# Reshaping a nanobody against a PTS EIIA domain

The target is a PTS EIIA type-2 domain-containing protein from Bacillaceae.

Target sequence: MNNLLNLTQIKLDQNLSSQQEVFELISQIAVDHGIANSKQEVIDGLKHREEESTTGFQDGFAIPHTQTSAITKPGIVVVSSNDGIEWESLDEKPARFFISLLIPEEEVGTTHIKALASLSRMLIHDDKREKLLNAESADTVYETINEALNQ

Starting nanobody, numbered sequentially along the chain: EVQLLESGGGLVQPGGSLRLSCAASGRTSDNSAMGWFRQAPGKGREFVATISWIIGYPYYGDSVKGRFTISRDNSKNTAYLQMNSLRAEDTAVYYCAAASYFTLGKIRESQVDYWGQGTQVTVSS

Computed backbone of the complex, before any changes:
Amino acid sequence: MNNLLNLTQIKLDQNLSSQQEVFELISQIAVDHGIANSKQEVIDGLKHREEESTTGFQDGFAIPHTQTSAITKPGIVVVSSNDGIEWESLDEKPARFFISLLIPEEEVGTTHIKALASLSRMLIHDDKREKLLNAESADTVYETINEALNQ
Amino acid sequence: EVQLLESGGGLVQPGGSLRLSCAASGRTSDNSAMGWFRQAPGKGREFVATISWIIGYPYYGDSVKGRFTISRDNSKNTAYLQMNSLRAEDTAVYYCAAASYFTLGKIRESQVDYWGQGTQVTVSS
Repeated sequence: MNNLLNLTQIKLDQNLSSQQEVFELISQIAVDHGIANSKQEVIDGLKHREEESTTGFQDGFAIPHTQTSAITKPGIVVVSSNDGIEWESLDEKPARFFISLLIPEEEVGTTHIKALASLSRMLIHDDKREKLLNAESADTVYETINEALNQ
Repeated sequence: EVQLLESGGGLVQPGGSLRLSCAASGRTSDNSAMGWFRQAPGKGREFVATISWIIGYPYYGDSVKGRFTISRDNSKNTAYLQMNSLRAEDTAVYYCAAASYFTLGKIRESQVDYWGQGTQVTVSS
């Protein structure tokens, strides 16, 4: 997989208090980096996908993702929150580390499935989750996620 | 279209074991997760287990965790449910289920895209 993430798409330790605020930040970062051309359409896509089935995992992680025409190139946005956010996670704990995958609607084949599989394989390992949660810099997050995507 | 064919149901004594199979056919690229639900007489369907197809990650309902194991064989496009330490309350029709959405958790009943016809499991002396 080509590089979906750069350092400026990673915003750690943000002051967020709701799912809406998380989606707004992810979508703003997407527009600022040319991943998307409409903030509101990305927000709507993330909400719609979340309503179908939770993207919350365990130990504070979630993988909010969407595929919509407002997304003009594939990208990953990473956000972490100082406060836990209600997300219907599998372990019923709040989410605070968000790895968001944004895919154009016209992306054909298996790109989003491969990316979701790679991120999921990373997140099922305790050591990878700990490394991400304890990361003090965007560099560590970038390297950890980029290694998972290139396996 | 995906078609799901269950097998392996039957009568078993308490404490015994049984293995269910669910073979999927059709458009396998639409199957992001497979799993099992069960329905006892007079009750609604209860979630049993899910397996994510691409990475094989299992997730279990609380009533079966530790006793049941879900697995898959990609070469046969088949999911399996190994049921151990069976109890009378496990008696139900077991339905294979498939969803087109990616998930590492349970498939909600309203979000199942394909259902099997069901196989009866009876736990009785």

All structures and outcomes here are computed predictions, and none has been checked by experiment.

## Round 1: T103I+R108K

In the binder's CDR3, Thr103 grazed target Ser53 and Arg108 formed a salt bridge with target Glu88. Predicted affinity fell. The variant could not be placed reliably on the target, leaving the cause unclear, and the starting design remained the incumbent.

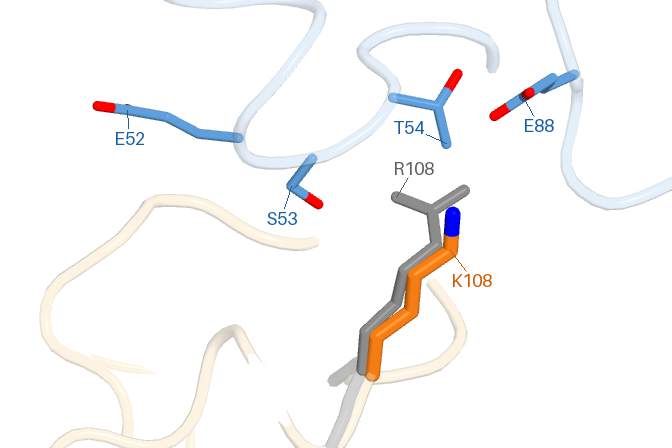
R108K near target Glu88, overlaid on the earlier pose, with the old side chain gray, the new one orange and target residues blue. Each close-up shows one of several predicted models, with close polar atoms joined by dashes; the description keeps to bonds found in a majority of the models.

## Round 2: I54L+Q111K

The binder's Ile54, in CDR2, rested on helical target residues Ile113 and Ala117, while Gln111 in CDR3 lay against target Glu52. With both substitutions in place, modelled binding was stronger, and both were kept. Leu54 reached target Leu116 and Ala117, and Lys111 still touched Glu52. A positive charge plausibly suited that acidic neighbor, but either substitution could have helped.

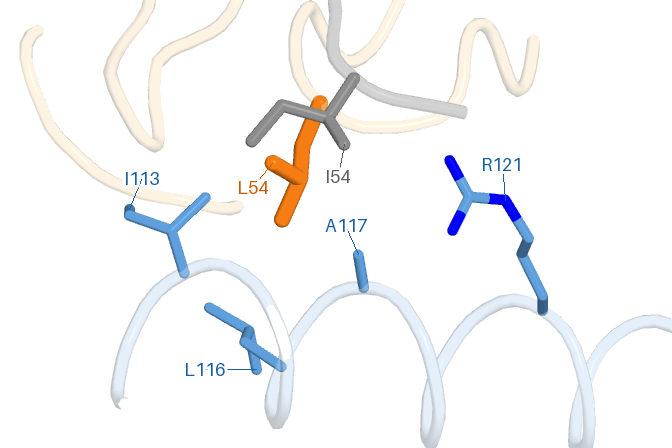
I54L beside target Ile113, Leu116 and Ala117.

## Round 3: N31Y+Y101S

Binder Asn31, in CDR1, contacted target Ile113, and Tyr101 in CDR3 leaned on target Ser53. The predicted verdict was greatly reduced binding. No dependable pose emerged, so added bulk at 31 and the missing ring at 101 were both suspects.

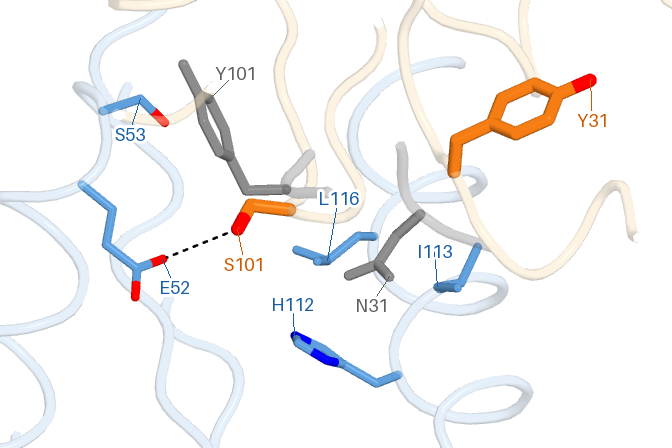
Y101S and N31Y with target Glu52, Ser53 and Ile113.

## Round 4: R108K

This substitution returned alone, at the binder's salt bridge to target Glu88. The modelled complex was about equally stable, and the incumbent stayed. Lysine preserved the bridge, so either positive side chain seemed adequate. Binder Tyr59 gained a hydrogen bond to the backbone of target Leu90, while Lys111 slipped off target Glu52. In hindsight, T103I was the likelier problem in round 1.

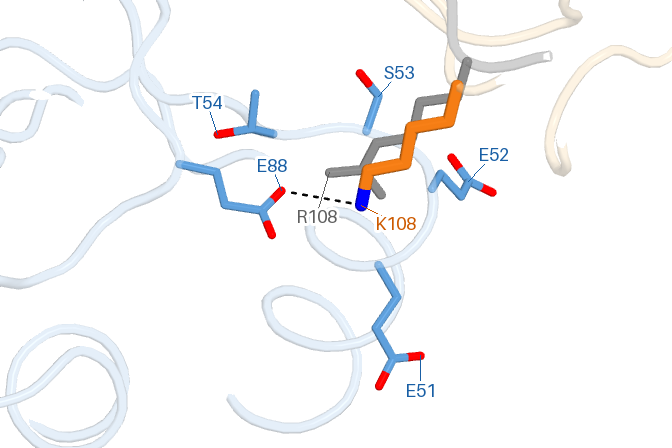
R108K with target Glu52 and Glu88.

## Round 5: Y57L

The binder's Tyr57, in CDR2, sat against target Phe57 and Ile124. The variant was predicted to engage the target far less tightly than the incumbent. It had no trustworthy pose, but a smaller, nonaromatic leucine probably could not span that hydrophobic surface.

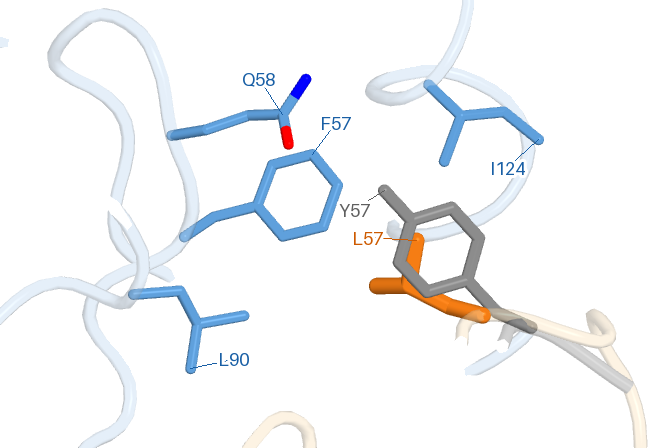
Y57L near target Phe57 and Ile124.

## Round 6: N31S+L54W

Binder Asn31 touched target Ile113, and Leu54 covered target Leu116 and Ala117. Computed binding went down. Ser31 made no lasting contact, and Trp54 exchanged both of leucine's partners for Ile113. The indole may have been too bulky to settle against the helix, though the two effects were not separated.

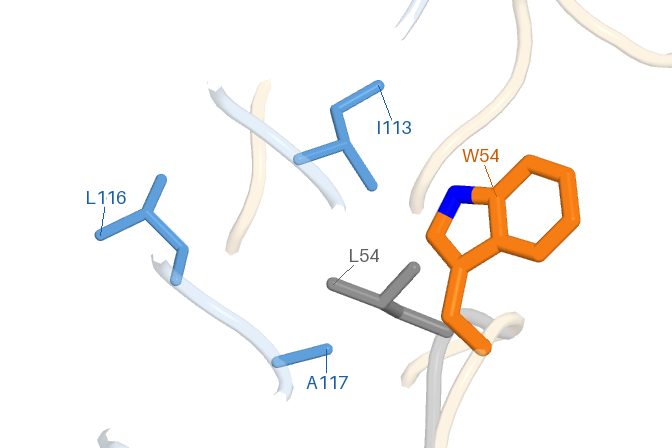
L54W beside target Ile113, Leu116 and Ala117.

## Round 7: L54I

This reversal replaced the binder leucine lying on target Leu116 and Ala117. Predicted affinity was essentially unaltered, so Leu54 stayed. Isoleucine returned to target Ile113 and Ala117, apparently an equivalent way to cover the helix. That pointed to Q111K as the main contributor in round 2.

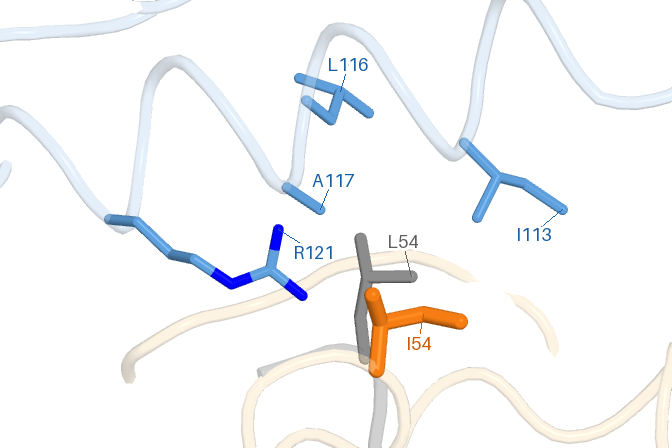
L54I against target Ile113, Leu116 and Ala117.

## Round 8: L104W

In CDR3, binder Leu104 had just target Phe57 as a steady partner. With L104W in place, predicted binding was stronger, making this the new incumbent.

Tryptophan contacted target Thr55, Phe57, Ile63, Leu90, Ser120 and Leu123, and hydrogen-bonded to the Thr55 backbone. Binder Phe102 also gained contacts with target Ile63 and Ser120. The indole seemed to fill a largely hydrophobic pocket between loops and helix, while its NH offered a donor that leucine lacks.

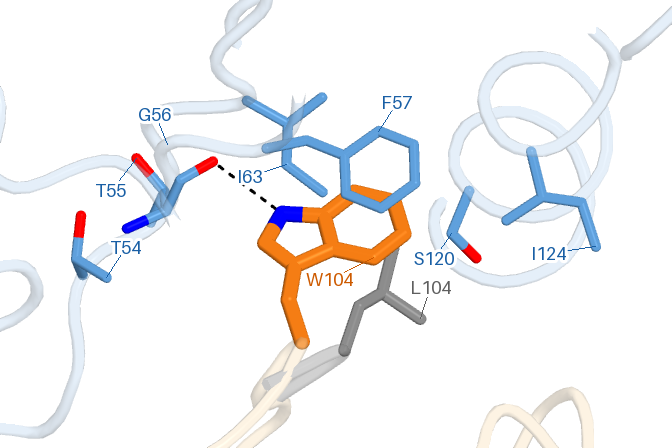
L104W among target Thr55, Phe57, Ile63 and Ser120.

## Round 9: T103G

Binder Thr103 now hydrogen-bonded to target Ser53. The computed verdict on T103G was sharply reduced binding. Glycine only brushed target Arg49, Ser53 and Thr54. Binder Leu54, Tyr101 and Phe102 each lost a contact, although Tyr57 gained a hydrogen bond to target Gln58.

Glycine may have loosened CDR3 as well as removing the bond. Isoleucine's poor showing in round 1 fitted a preference for a small polar side chain here.

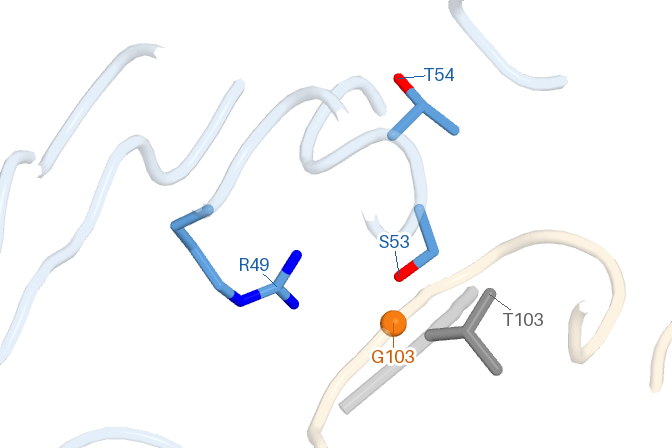
T103G beside target Arg49, Ser53 and Thr54.

## Round 10: N31G+Y57L

Binder Asn31 now only skimmed target Leu116, while Tyr57 still rested on target Phe57 and Ile124. The resulting complex was modelled as less stable. Neither new residue kept a steady hold on the target. Given round 5, losing the tyrosine was the likelier cause.

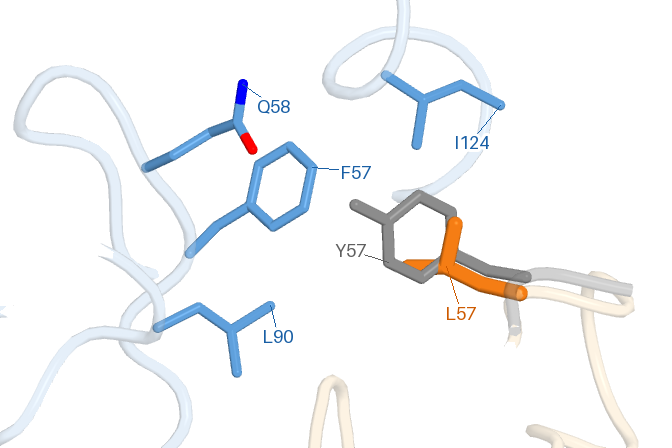
Y57L with target Phe57, Gln58, Leu90 and Ile124.

## Round 11: N31I

Here the binder's Asn31, with its faint contact to target Leu116, changed alone. The variant was expected to bind about as tightly as the incumbent, which was retained. Ile31 found no consistent partner, and binder Leu54 lost touch with Leu116. Position 31 appeared to contribute little, shifting suspicion toward its companion substitutions in rounds 3 and 6.

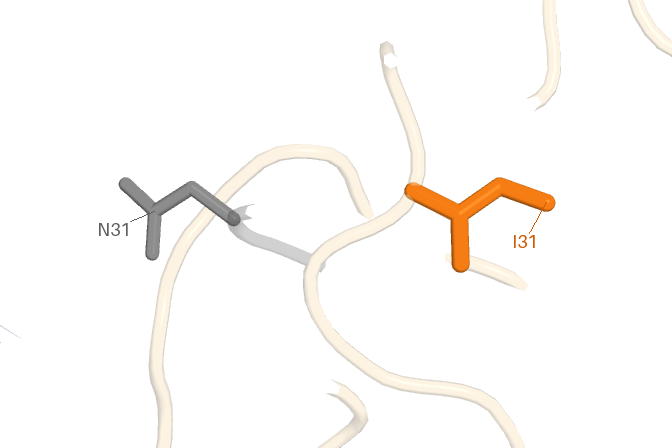
N31I, with the old binder overlaid on the new pose and no target residue close enough to draw.

## Round 12: L54M+Y101R

Binder Leu54 lay on target Leu116 and Ala117, and Tyr101 on target Glu52 and Ser53. Predicted binding dropped steeply. Met54 contacted target Ile113 and Ala117, as the tolerated isoleucine had. Arg101 formed a salt bridge with Glu52 but came close to the target's positive Arg49, and binder Thr103 lost its bond to Ser53. Repulsion and the lost ring may have outweighed the bridge, though methionine's share was unknown.

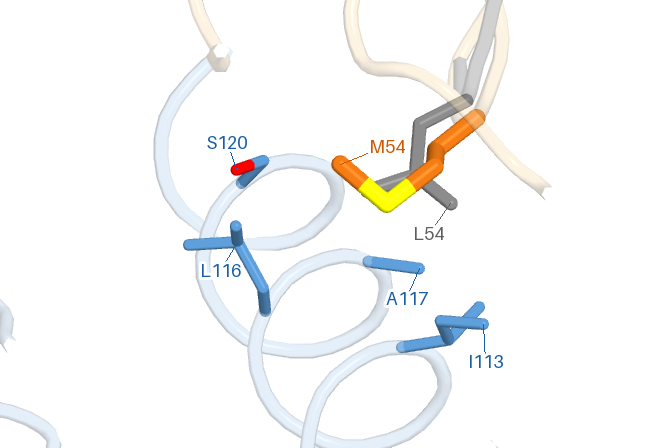
L54M beside target Ile113, Leu116 and Ala117.

## Round 13: Y59W+W104L

The binder's Tyr59, in CDR2, touched target Leu90, and Trp104 occupied the pocket around target Phe57. Computed affinity declined. Trp59 added a contact with target Gln58, but Leu104 held only Phe57 and target Ser120, without the backbone hydrogen bond. Neighboring Phe102 and Thr103 also lost contacts. Undoing round 8 probably explained the decline, leaving Y59W's own effect unresolved.

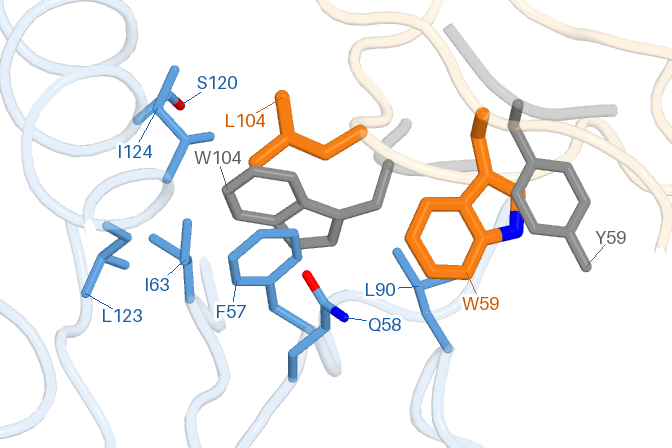
W104L and Y59W with target Phe57, Gln58, Leu90 and Ser120.

## Round 14: I55M+W104E

Binder Ile55, in CDR2, lay along target Ala117, Ser120 and Arg121, while Trp104 filled its pocket. With this pair in place, modelled binding was much weaker. No convincing pose was found. Burying a carboxylate among hydrophobic residues, near the target's acidic Glu88, would likely be costly, but I55M was not tested separately.

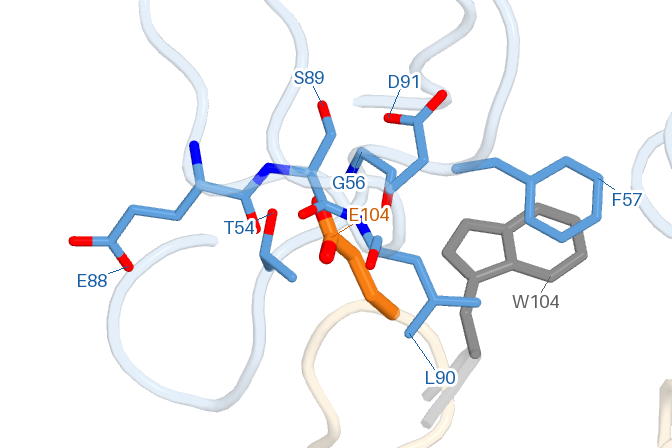
W104E overlaid on the earlier pose, near target Phe57, Glu88 and Leu90.

## Round 15: D30S

In CDR1, binder Asp30 made only glancing contact with target Ile113. The predicted verdict was roughly unchanged binding, and Asp30 was kept. Serine settled against Ile113, and binder Trp104 also reached target Ile124. These extra contacts apparently added little.

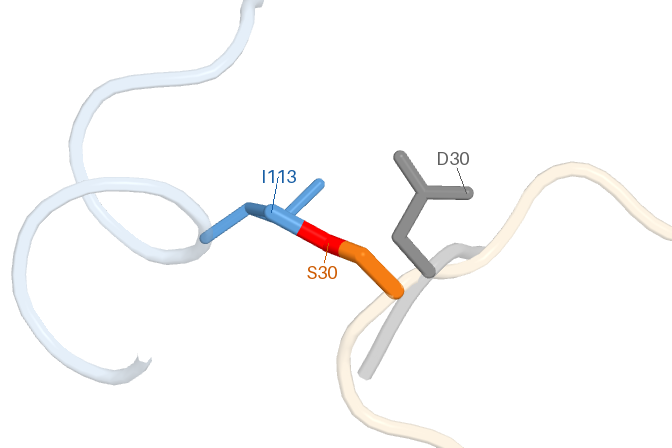
D30S next to target Ile113.

## Round 16: A99H

Binder Ala99, in CDR3, had no steady partner on the target. Following A99H, the complex was predicted to be more stable, and the substitution was kept.

Histidine reached target Glu52 and Ser53, hydrogen-bonding to the latter. Around it, binder Lys111 formed a salt bridge with Glu52, the Phe102 backbone bonded to Ser53, and Tyr101 moved from Ser53 to target Arg49. Thr103 gave up its bond to Ser53. The larger polar side chain seemed to close a gap and reorganize this network.

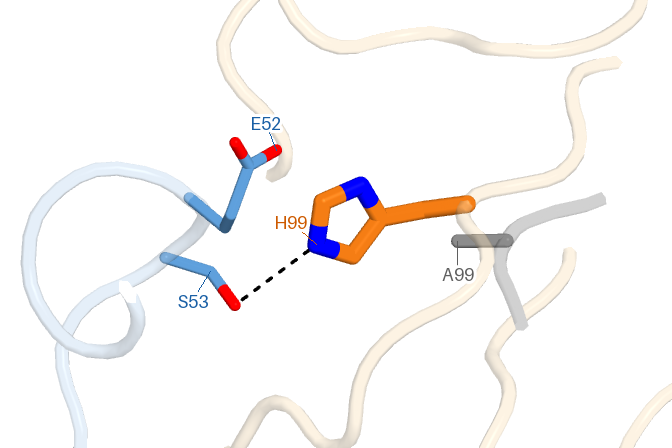
A99H beside target Glu52 and Ser53.

## What this target wants from a binder

The best design combined I54L, A99H, L104W and Q111K. It had a confidently modelled interface and was predicted to bind far better than the starting nanobody.

Final sequence: EVQLLESGGGLVQPGGSLRLSCAASGRTSDNSAMGWFRQAPGKGREFVATISWLIGYPYYGDSVKGRFTISRDNSKNTAYLQMNSLRAEDTAVYYCAAHSYFTWGKIRESKVDYWGQGTQVTVSS

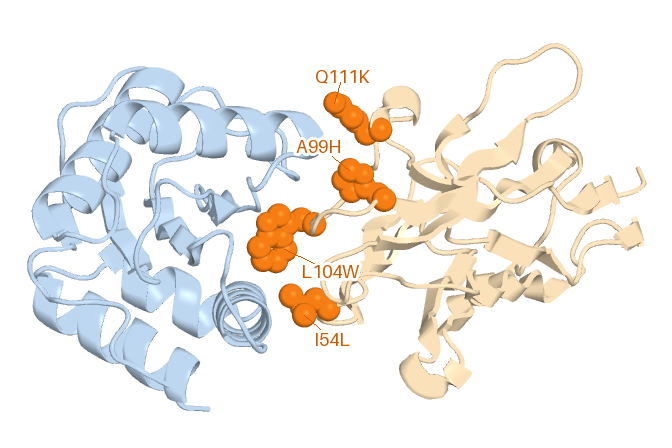
The whole final complex, with the target pale blue, the binder pale orange and side chains that differ from the start as orange spheres.

The predictions favor an aromatic core: binder Trp104 in the pocket lined by target Phe57, Ile63, Leu90 and Leu123, and binder Tyr57 across target Phe57 and Ile124. Binder Phe102 supports it, contacting target Ile63, Leu116 and Ser120, although it was never varied. In CDR2, leucine or isoleucine at 54 suits the helix around target Ala117, with Ile55 and Tyr59 extending the contact surface.

Along the target's polar stretch from Arg49 to Ser53, the models favor binder His99, Tyr101 and Thr103. They also favor positive charges facing the target's acids, with Lys111 at Glu52 and arginine or lysine at 108 for Glu88. Binder positions 30 and 31 appear to offer little.

The predictions argue against leucine at binder positions 57 or 104 and glycine at 103. Less certainly, because these came from paired substitutions, they disfavor glutamate at 104, isoleucine at 103, tryptophan at 54, and serine or arginine at 101, where a positive charge sits close to target Arg49.